The target was a tetratricopeptide repeat protein from Bacteroidota.

Target sequence: MASFERIEQIKTFLEKTPEDAFLNYALAIEYIALNKDDEAKSIFVKLIEVQPDYFATYYHLAKLYEREANDSKAIATYEAGINVTKRLGEKHALSELSAALEELTF

Starting nanobody, numbered sequentially along the chain: EVQLQASGGGLVQPGGSLRLSCAASGITVDSYEMSWYRQAPGKQREVVATILGDGRLYYQDSVEGRFTISRDMAKNTVYLQMNSLKPEDTAVYFCNAIYLGRERLEYWGQGTQVTVSS

The predicted pose of the binder on its target:
């Protein structure tokens, strides 16, 4: 399925529930697929601000900061995600964030 | 290998009911965003209903109240119960699975034809 088609479908659902965390997350992922990193970053930054426990956000936002060579923000974002996933008991997400942070700092 | 096998389509009169099934192998249906899409002749494919791993549901406005998406974890199968069918529901229906983790993975099943005709 083309990302444009999926974006329109996600936006249709967002009309009814504009602050839905999953829908905004899914939209940002489609923007990444279109190389629209600024649009994706804007969504992820807002997601962390409004719904910091939606832990899927942290990995992707940190990767966006890495792509723009902002390693200090990437590190801070990974660390925030590690703290949230530890508190929530999310072992898989914690492991993925920890590995990504380790790769970046070596 | 991931496979999504859609079935349950058929010919039905307006007001009738059908239940579509999407049997999955190679993935577990609660680890993916599972959706039913449909495509009518000459129209763009559109999402009908979605069920997330945590059980949250999304429906297209035109089917809300008439269609119900659900799943059976023992059978690793997703269902679309379609009630009060209308001629406008005539389409090929597709099962779709999307994973949005570190990677974006997407799988499609073969379509099953639903025809609502008087």
């Amino acid at each position: 399925m083309a990302s444009f088609e999926r974006i329109e479908q996600i936006k249709t659902f967002l009309e009814k529930t504009p602050e839905d965390a999953f829908l905004n997350y899914a939209l940002a992922i489609e923007y990444i697929a279109l190389n629209k990193d600024d649009e994706a970053k804007s969504i992820f930054v807002k997601l962390i601000e409004v719904q910091p426990d939606y832990f899927a956000t942290y990995y992707h936002l940190a990767k966006l900061y890495e792509r723009e060579a902002n390693d200090s923000k990437a590190i801070a974002t990974y660390e925030a995600g590690i703290n949230v996933t530890k508190r929530l008991g999310e072992k898989h997400a914690l492991s993925e964030l920890s590995a990504a942070l380790e790769e970046l700092t070596f | 290998e991931v496979q999504l096998q859609a079935s349950g389509g058929g010919l039905v009169q307006p007001g009738g009911s059908l239940r579509l099934s999407c049997a999955a192998s190679g993935i577990t249906v609660d680890s993916y965003e599972m959706s039913w899409y449909r495509q009518a002749p000459g129209k763009q494919r559109e999402v009908v209903a979605t069920i997330l791993g945590d059980g949250r549901l999304y429906y297209q406005d035109s089917v809300e109240g008439r269609f119900t998406i659900s799943r059976d974890m023992a059978k690793n199968t997703v269902y679309l119960q379609m009630n009060s069918l209308k001629p406008e529901d005539t389409a090929v229906y597709f099962c779709n699975a999307i994973y949005l983790g570190r990677e974006r993975l997407e799988y499609w099943g073969q379509g099953t034809q639903v025809t609502v005709s008087s």

All structures and binding outcomes were predictions from modelled interfaces, not measurements.

## Step 1: Arg56Leu

With Arg56Leu in the binder's CDR2, the complex was predicted to form far less readily, so the starting sequence remained the working design. Arg56 had made a salt bridge with target Asp20, which a neutral leucine cannot do, and the mutant could not be placed reliably on the target.

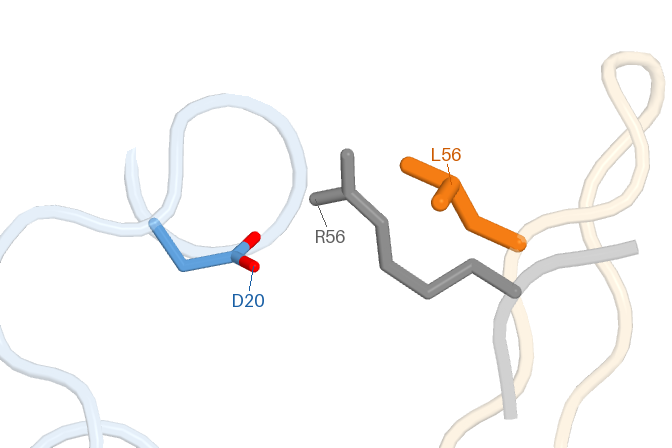
Arg56Leu beside target Asp20, with the old side chain gray, the new one orange and the target blue. Each close-up shows one of several predicted models, with close polar atoms joined by dashes; the text goes by what most predictions agree on, which may be fewer bonds.

## Step 2: Glu106Asp

The predicted effect of Glu106Asp in CDR3 was stronger binding, and the mutation was kept. Glutamate had only grazed target Met1, whereas aspartate hydrogen-bonded to its backbone. The shorter side chain may have positioned the same charge more suitably in this design.

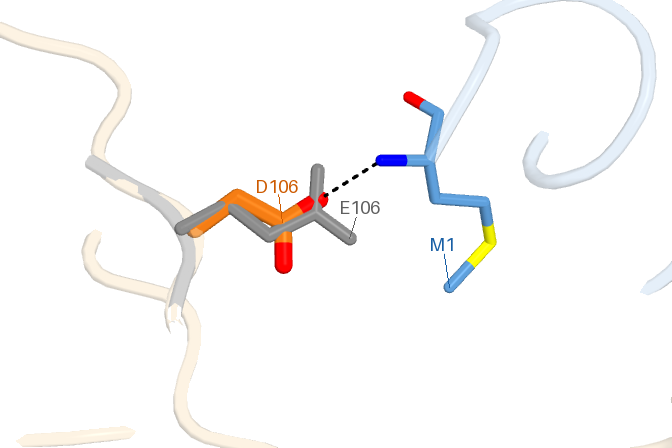
Glu106Asp beside target Met1.

## Step 3: Leu52Phe

Against the working design, the computed outcome of Leu52Phe in CDR2 was a loss, and it was dropped. The ring retained leucine's contact with target Phe22 and reached Phe13, but the binder shifted. New contacts formed elsewhere, while binder Glu33 lost target Phe22 and binder Tyr37 lost target Met1 and Gln9. The ring was probably too bulky for the original fit.

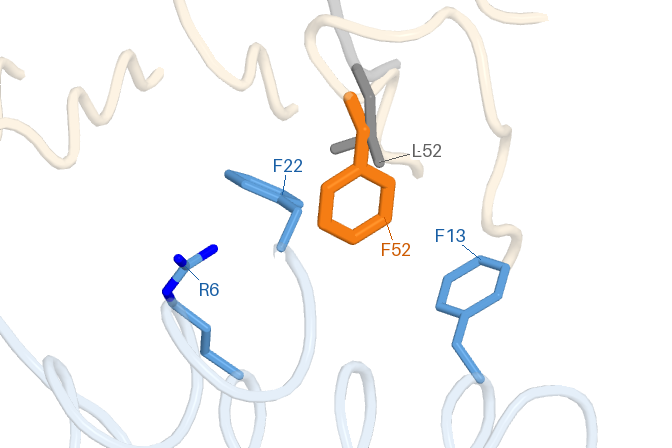
Leu52Phe with target Arg6, Phe13 and Phe22, the old binder overlaid on the new pose.

## Step 4: Leu52Met and Ile98Lys

Leu52Met in CDR2 with Ile98Lys in CDR3 severely impaired predicted binding, and neither was kept. Leu52 had rested against target Phe22 and Ile98 against target Arg6, but the mutant gave no dependable complex. Lysine beside arginine could have caused repulsion, though the two mutations were not tested separately.

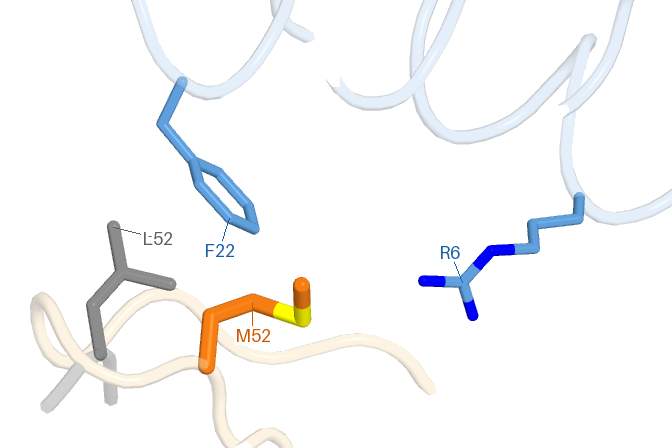
Leu52Met with target Arg6 and Phe22.

## Step 5: Leu100Ile

Following Leu100Ile in CDR3, the binder was expected to bind far less tightly, so leucine stayed. Both side chains touched target Tyr25 and Ala26. Isoleucine added Ile29 but lost Phe22 and a backbone hydrogen bond to Tyr25. Poorer coverage of the Phe22 ring may have contributed.

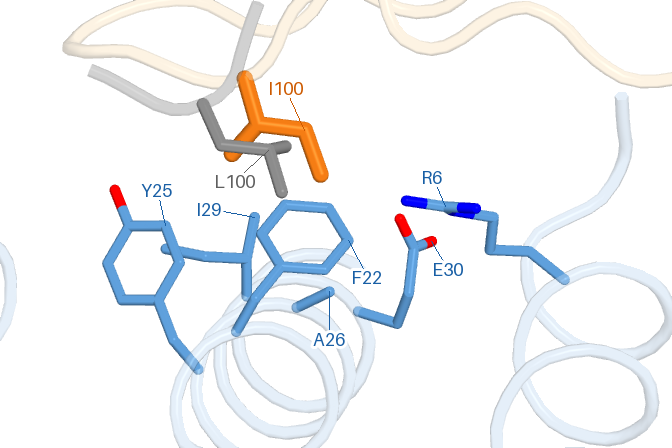
Leu100Ile with target Phe22, Tyr25, Ala26 and Ile29.

## Step 6: Leu52Ile

The predictions placed Leu52Ile above the working design, and it was carried forward alongside Asp106. Isoleucine lay against target Phe22 just as leucine had, so the contacts did not explain the gain. Branching nearer the backbone may have suited this CDR2 site.

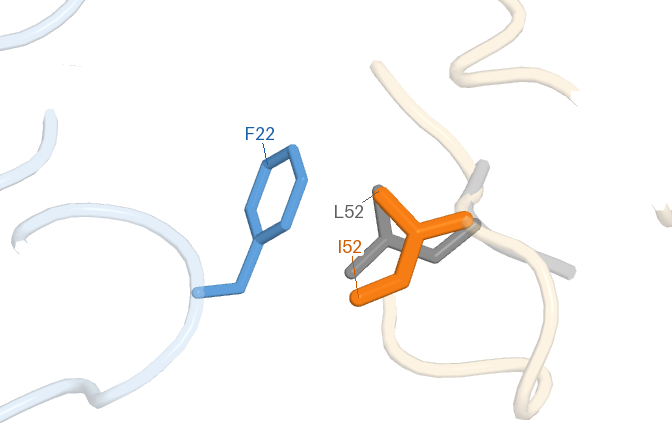
Leu52Ile beside target Phe22.

## Step 7: Leu57Thr

With Leu57Thr in CDR2, the complex was predicted to form about as readily as before, and the mutation was not adopted. Neither residue made a lasting contact with the target, which probably explained why a smaller, more polar side chain mattered little.

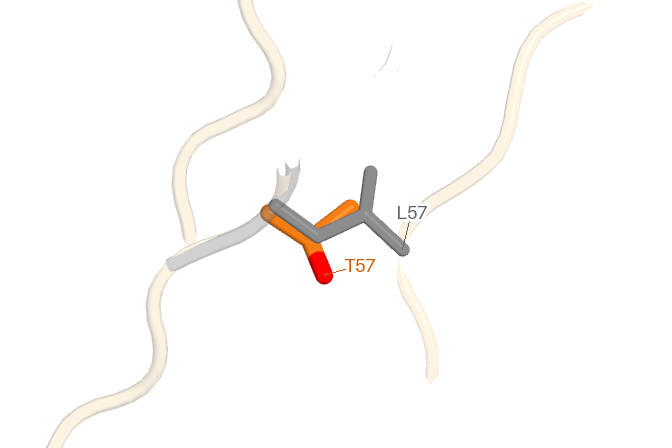
Leu57Thr, with no target residue near enough to draw.

## Step 8: Leu100Ile with Ile52 present

Tried on the updated working design, Leu100Ile left predicted binding neither clearly stronger nor weaker, and leucine was retained. Isoleucine again kept target Tyr25 and Ala26, gained Ile29 and lost the backbone hydrogen bond. This time leucine had no Phe22 contact to lose, and binder Thr50 and Arg104 gained contacts with target Phe13 and Arg6, respectively. Either difference might have removed the earlier penalty.

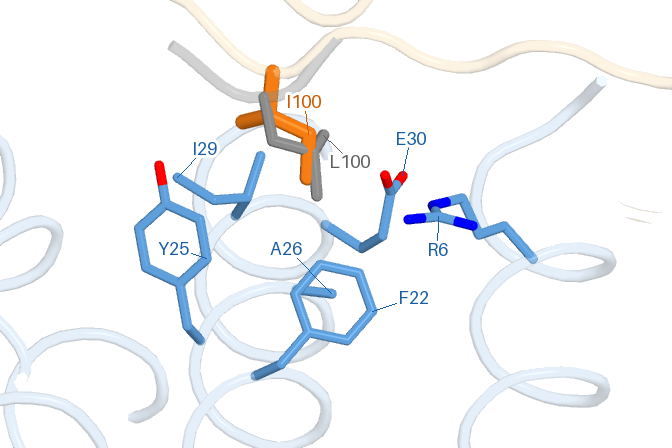
Leu100Ile with target Arg6, Phe22, Tyr25, Ala26 and Ile29.

## Step 9: Arg102Gln and Arg104Ser

The computed outcome of Arg102Gln with Arg104Ser, both in CDR3, was a large loss relative to the working design, and the pair was discarded. Gln102 preserved arginine's packing against target Tyr59 and Glu96. Ser104 gave up the packing and salt bridge with target Glu30 and only brushed Ile29. Losing that bridge plausibly outweighed removing a positive charge near target Arg6, although neither mutation was isolated.

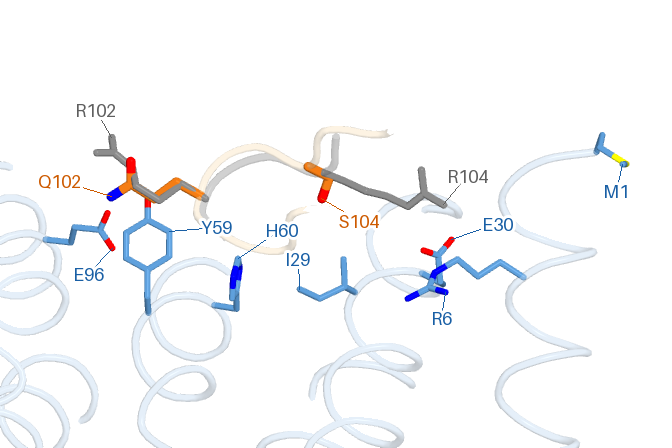
Arg102Gln and Arg104Ser with target Arg6, Ile29, Glu30, Tyr59 and Glu96.

## Step 10: Ile98Trp and Arg104Met

The CDR3 pair Ile98Trp and Arg104Met impaired modelled binding and was set aside. Trp98 reached beyond target Arg6 to Ile10, Ala26 and Glu30, while Met104 touched Glu30 without arginine's salt bridge. Target Arg6 also switched its salt bridge from binder Glu33 to Asp106. The extra packing apparently did not make up for placing two nonpolar side chains against an acid, but their separate effects were unknown.

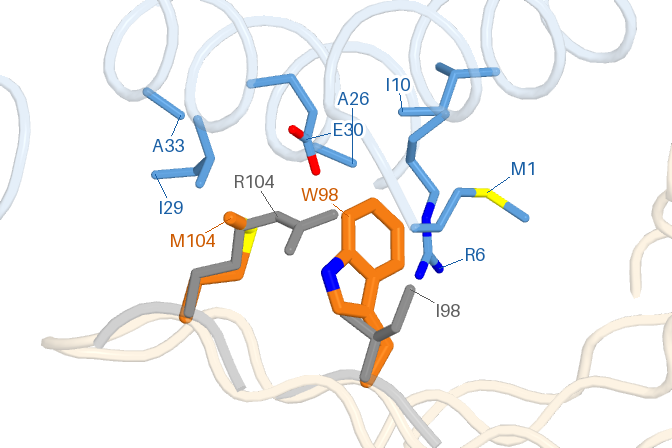
Ile98Trp and Arg104Met with target Arg6, Ile10, Ala26 and Glu30.

## Step 11: Asp106Glu

Following the reversion Asp106Glu, the binder was expected to bind about as tightly as the working design, which kept aspartate. Glutamate leaned on target Met1 instead of hydrogen-bonding to its backbone. The advantage of aspartate in step 2 therefore seemed modest or dependent on the surrounding sequence.

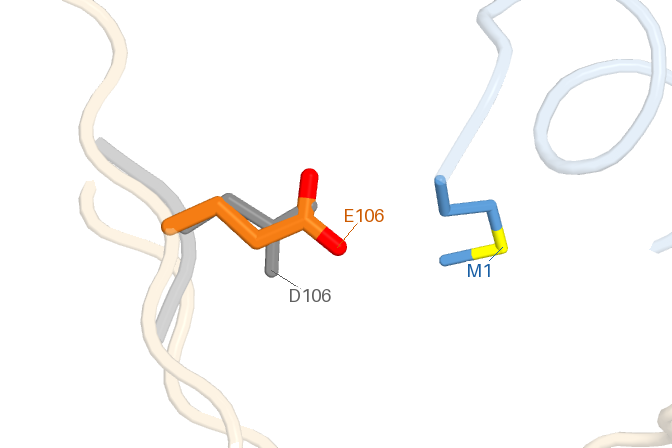
Asp106Glu beside target Met1.

## Step 12: Ile52Tyr and Arg56Gln

Modelling placed Ile52Tyr with Arg56Gln far below the working design, and both were rejected. These CDR2 positions had supplied packing against target Phe22 and the salt bridge to target Asp20, and the mutant had no trustworthy placement. Either the added ring or the missing charge could have been responsible, in line with steps 3 and 1.

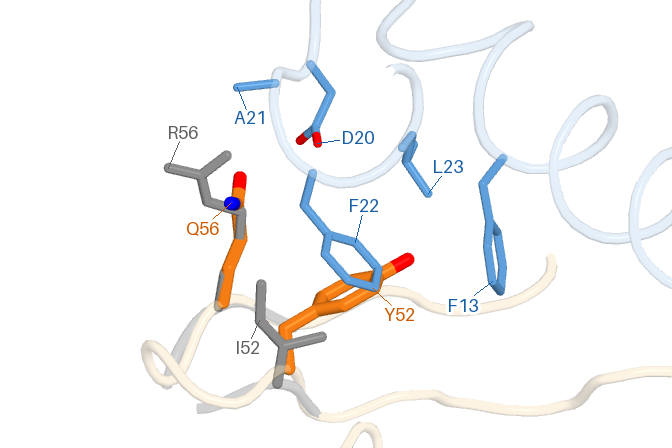
Ile52Tyr and Arg56Gln overlaid on the earlier pose, with target Phe13, Asp20, Phe22 and Leu23.

## Step 13: Arg56Phe

With Arg56Phe, the complex was predicted to form far less readily, so arginine stayed. Phenylalanine could not replace the salt bridge to target Asp20, and no convincing arrangement emerged. Every variant lacking Arg56 had behaved this way, suggesting that the charge pair anchored CDR2.

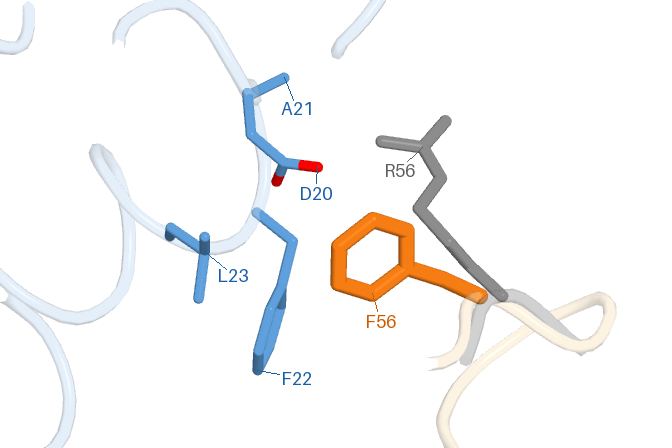
Arg56Phe overlaid on the earlier pose, with target Asp20, Ala21, Phe22 and Leu23.

## Step 14: Glu33Ile

Glu33Ile in CDR1 had little predicted effect on binding in either direction and was not adopted. Isoleucine maintained the contact with target Phe22 but lost the salt bridge to target Arg6. Binder Tyr37 and Asn96 gained hydrogen bonds to Arg6, and binder Arg45 met target Met1, which may have compensated.

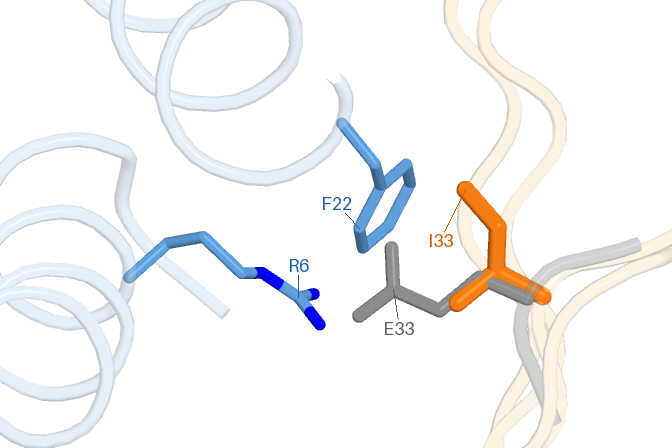
Glu33Ile with target Arg6 and Phe22.

## Step 15: Ile52Val

Compared with the working design, the computed outcome of Ile52Val was a wash, and isoleucine remained. Both residues sat against target Phe22. Both also branch at the first side-chain carbon, so that shape seemed more important than isoleucine's extra carbon.

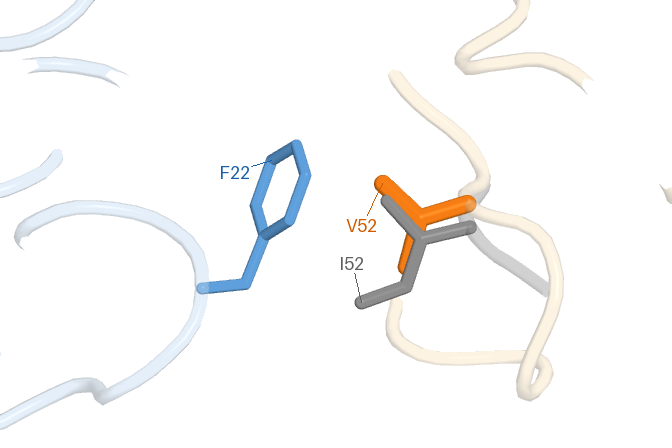
Ile52Val beside target Phe22.

## Step 16: Glu33Ala and Gly53Arg

Glu33Ala in CDR1 with Gly53Arg in CDR2 improved predicted binding, and both were kept. Binder Ala33 still touched target Phe22 but gave up the salt bridge to target Arg6. As in step 14, binder Tyr37 and Asn96 hydrogen-bonded to Arg6, and binder Arg45 reached target Met1. Position 53 had no persistent target contact before or after. Because the same rearrangement had brought no gain with Glu33Ile, the contacts did not explain the improvement, and neither mutation could be credited alone.

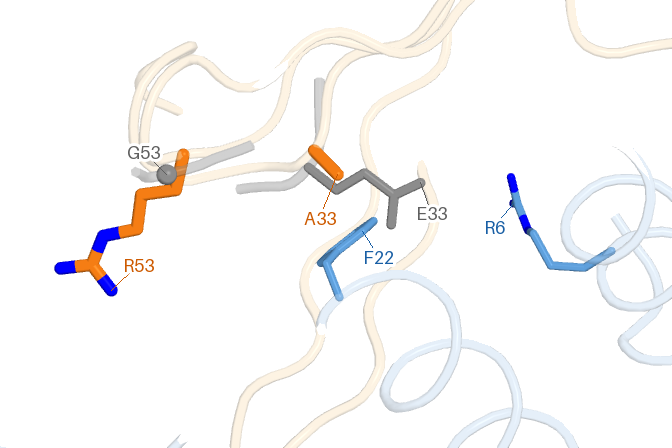
Glu33Ala and Gly53Arg with target Arg6 and Phe22.

## The resulting design

The best design carried Glu33Ala, Leu52Ile, Gly53Arg and Glu106Asp. It was predicted to bind far better than the starting nanobody, with a confidently modelled interface.

Final sequence: EVQLQASGGGLVQPGGSLRLSCAASGITVDSYAMSWYRQAPGKQREVVATIIRDGRLYYQDSVEGRFTISRDMAKNTVYLQMNSLKPEDTAVYFCNAIYLGRERLDYWGQGTQVTVSS

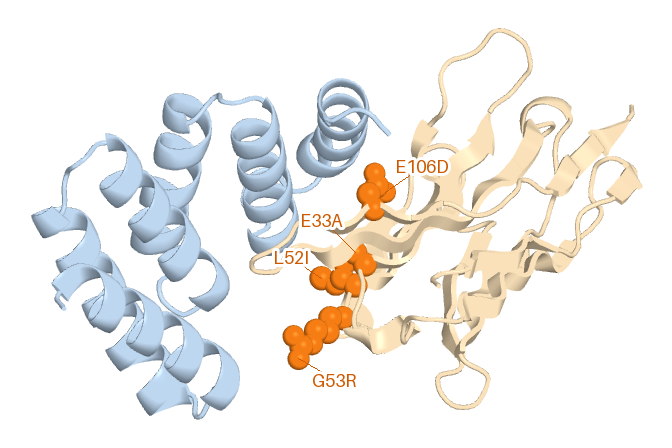
The final complex, with the target pale blue, the binder pale orange and the mutated side chains as orange spheres.

## What the target wants from a binder

The predictions favored closely fitted hydrophobic packing around target Phe22, supplied by binder Ala33, Ile52, Tyr58 and Leu100. Position 52 did best with isoleucine or valine. Leucine was the safer choice at 100, where isoleucine was costly in one background and neutral in another.

Around that patch, the predictions favored keeping complementary charges, most clearly binder Arg56 against target Asp20. Binder Arg104 against target Glu30 also appeared valuable, although it was only changed in double mutants. Aspartate at 106 matched or bettered glutamate near target Met1. The acid at binder position 33 was dispensable, with target Arg6 ultimately met by binder Tyr37, Asn96, Ile98 and Asp106.

The binder's framework contributed too, with Val47 against target Gln9 and Phe13, and Asp61 and Glu64 paired with target Lys16. Like Tyr58, these positions were never varied.

The predictions argued against neutral residues at 56 and aromatic rings at 52. Less certainly, they disfavored lysine or tryptophan at 98 and removing the CDR3 arginines. Larger side chains that simply touched more of the target did not improve predicted binding.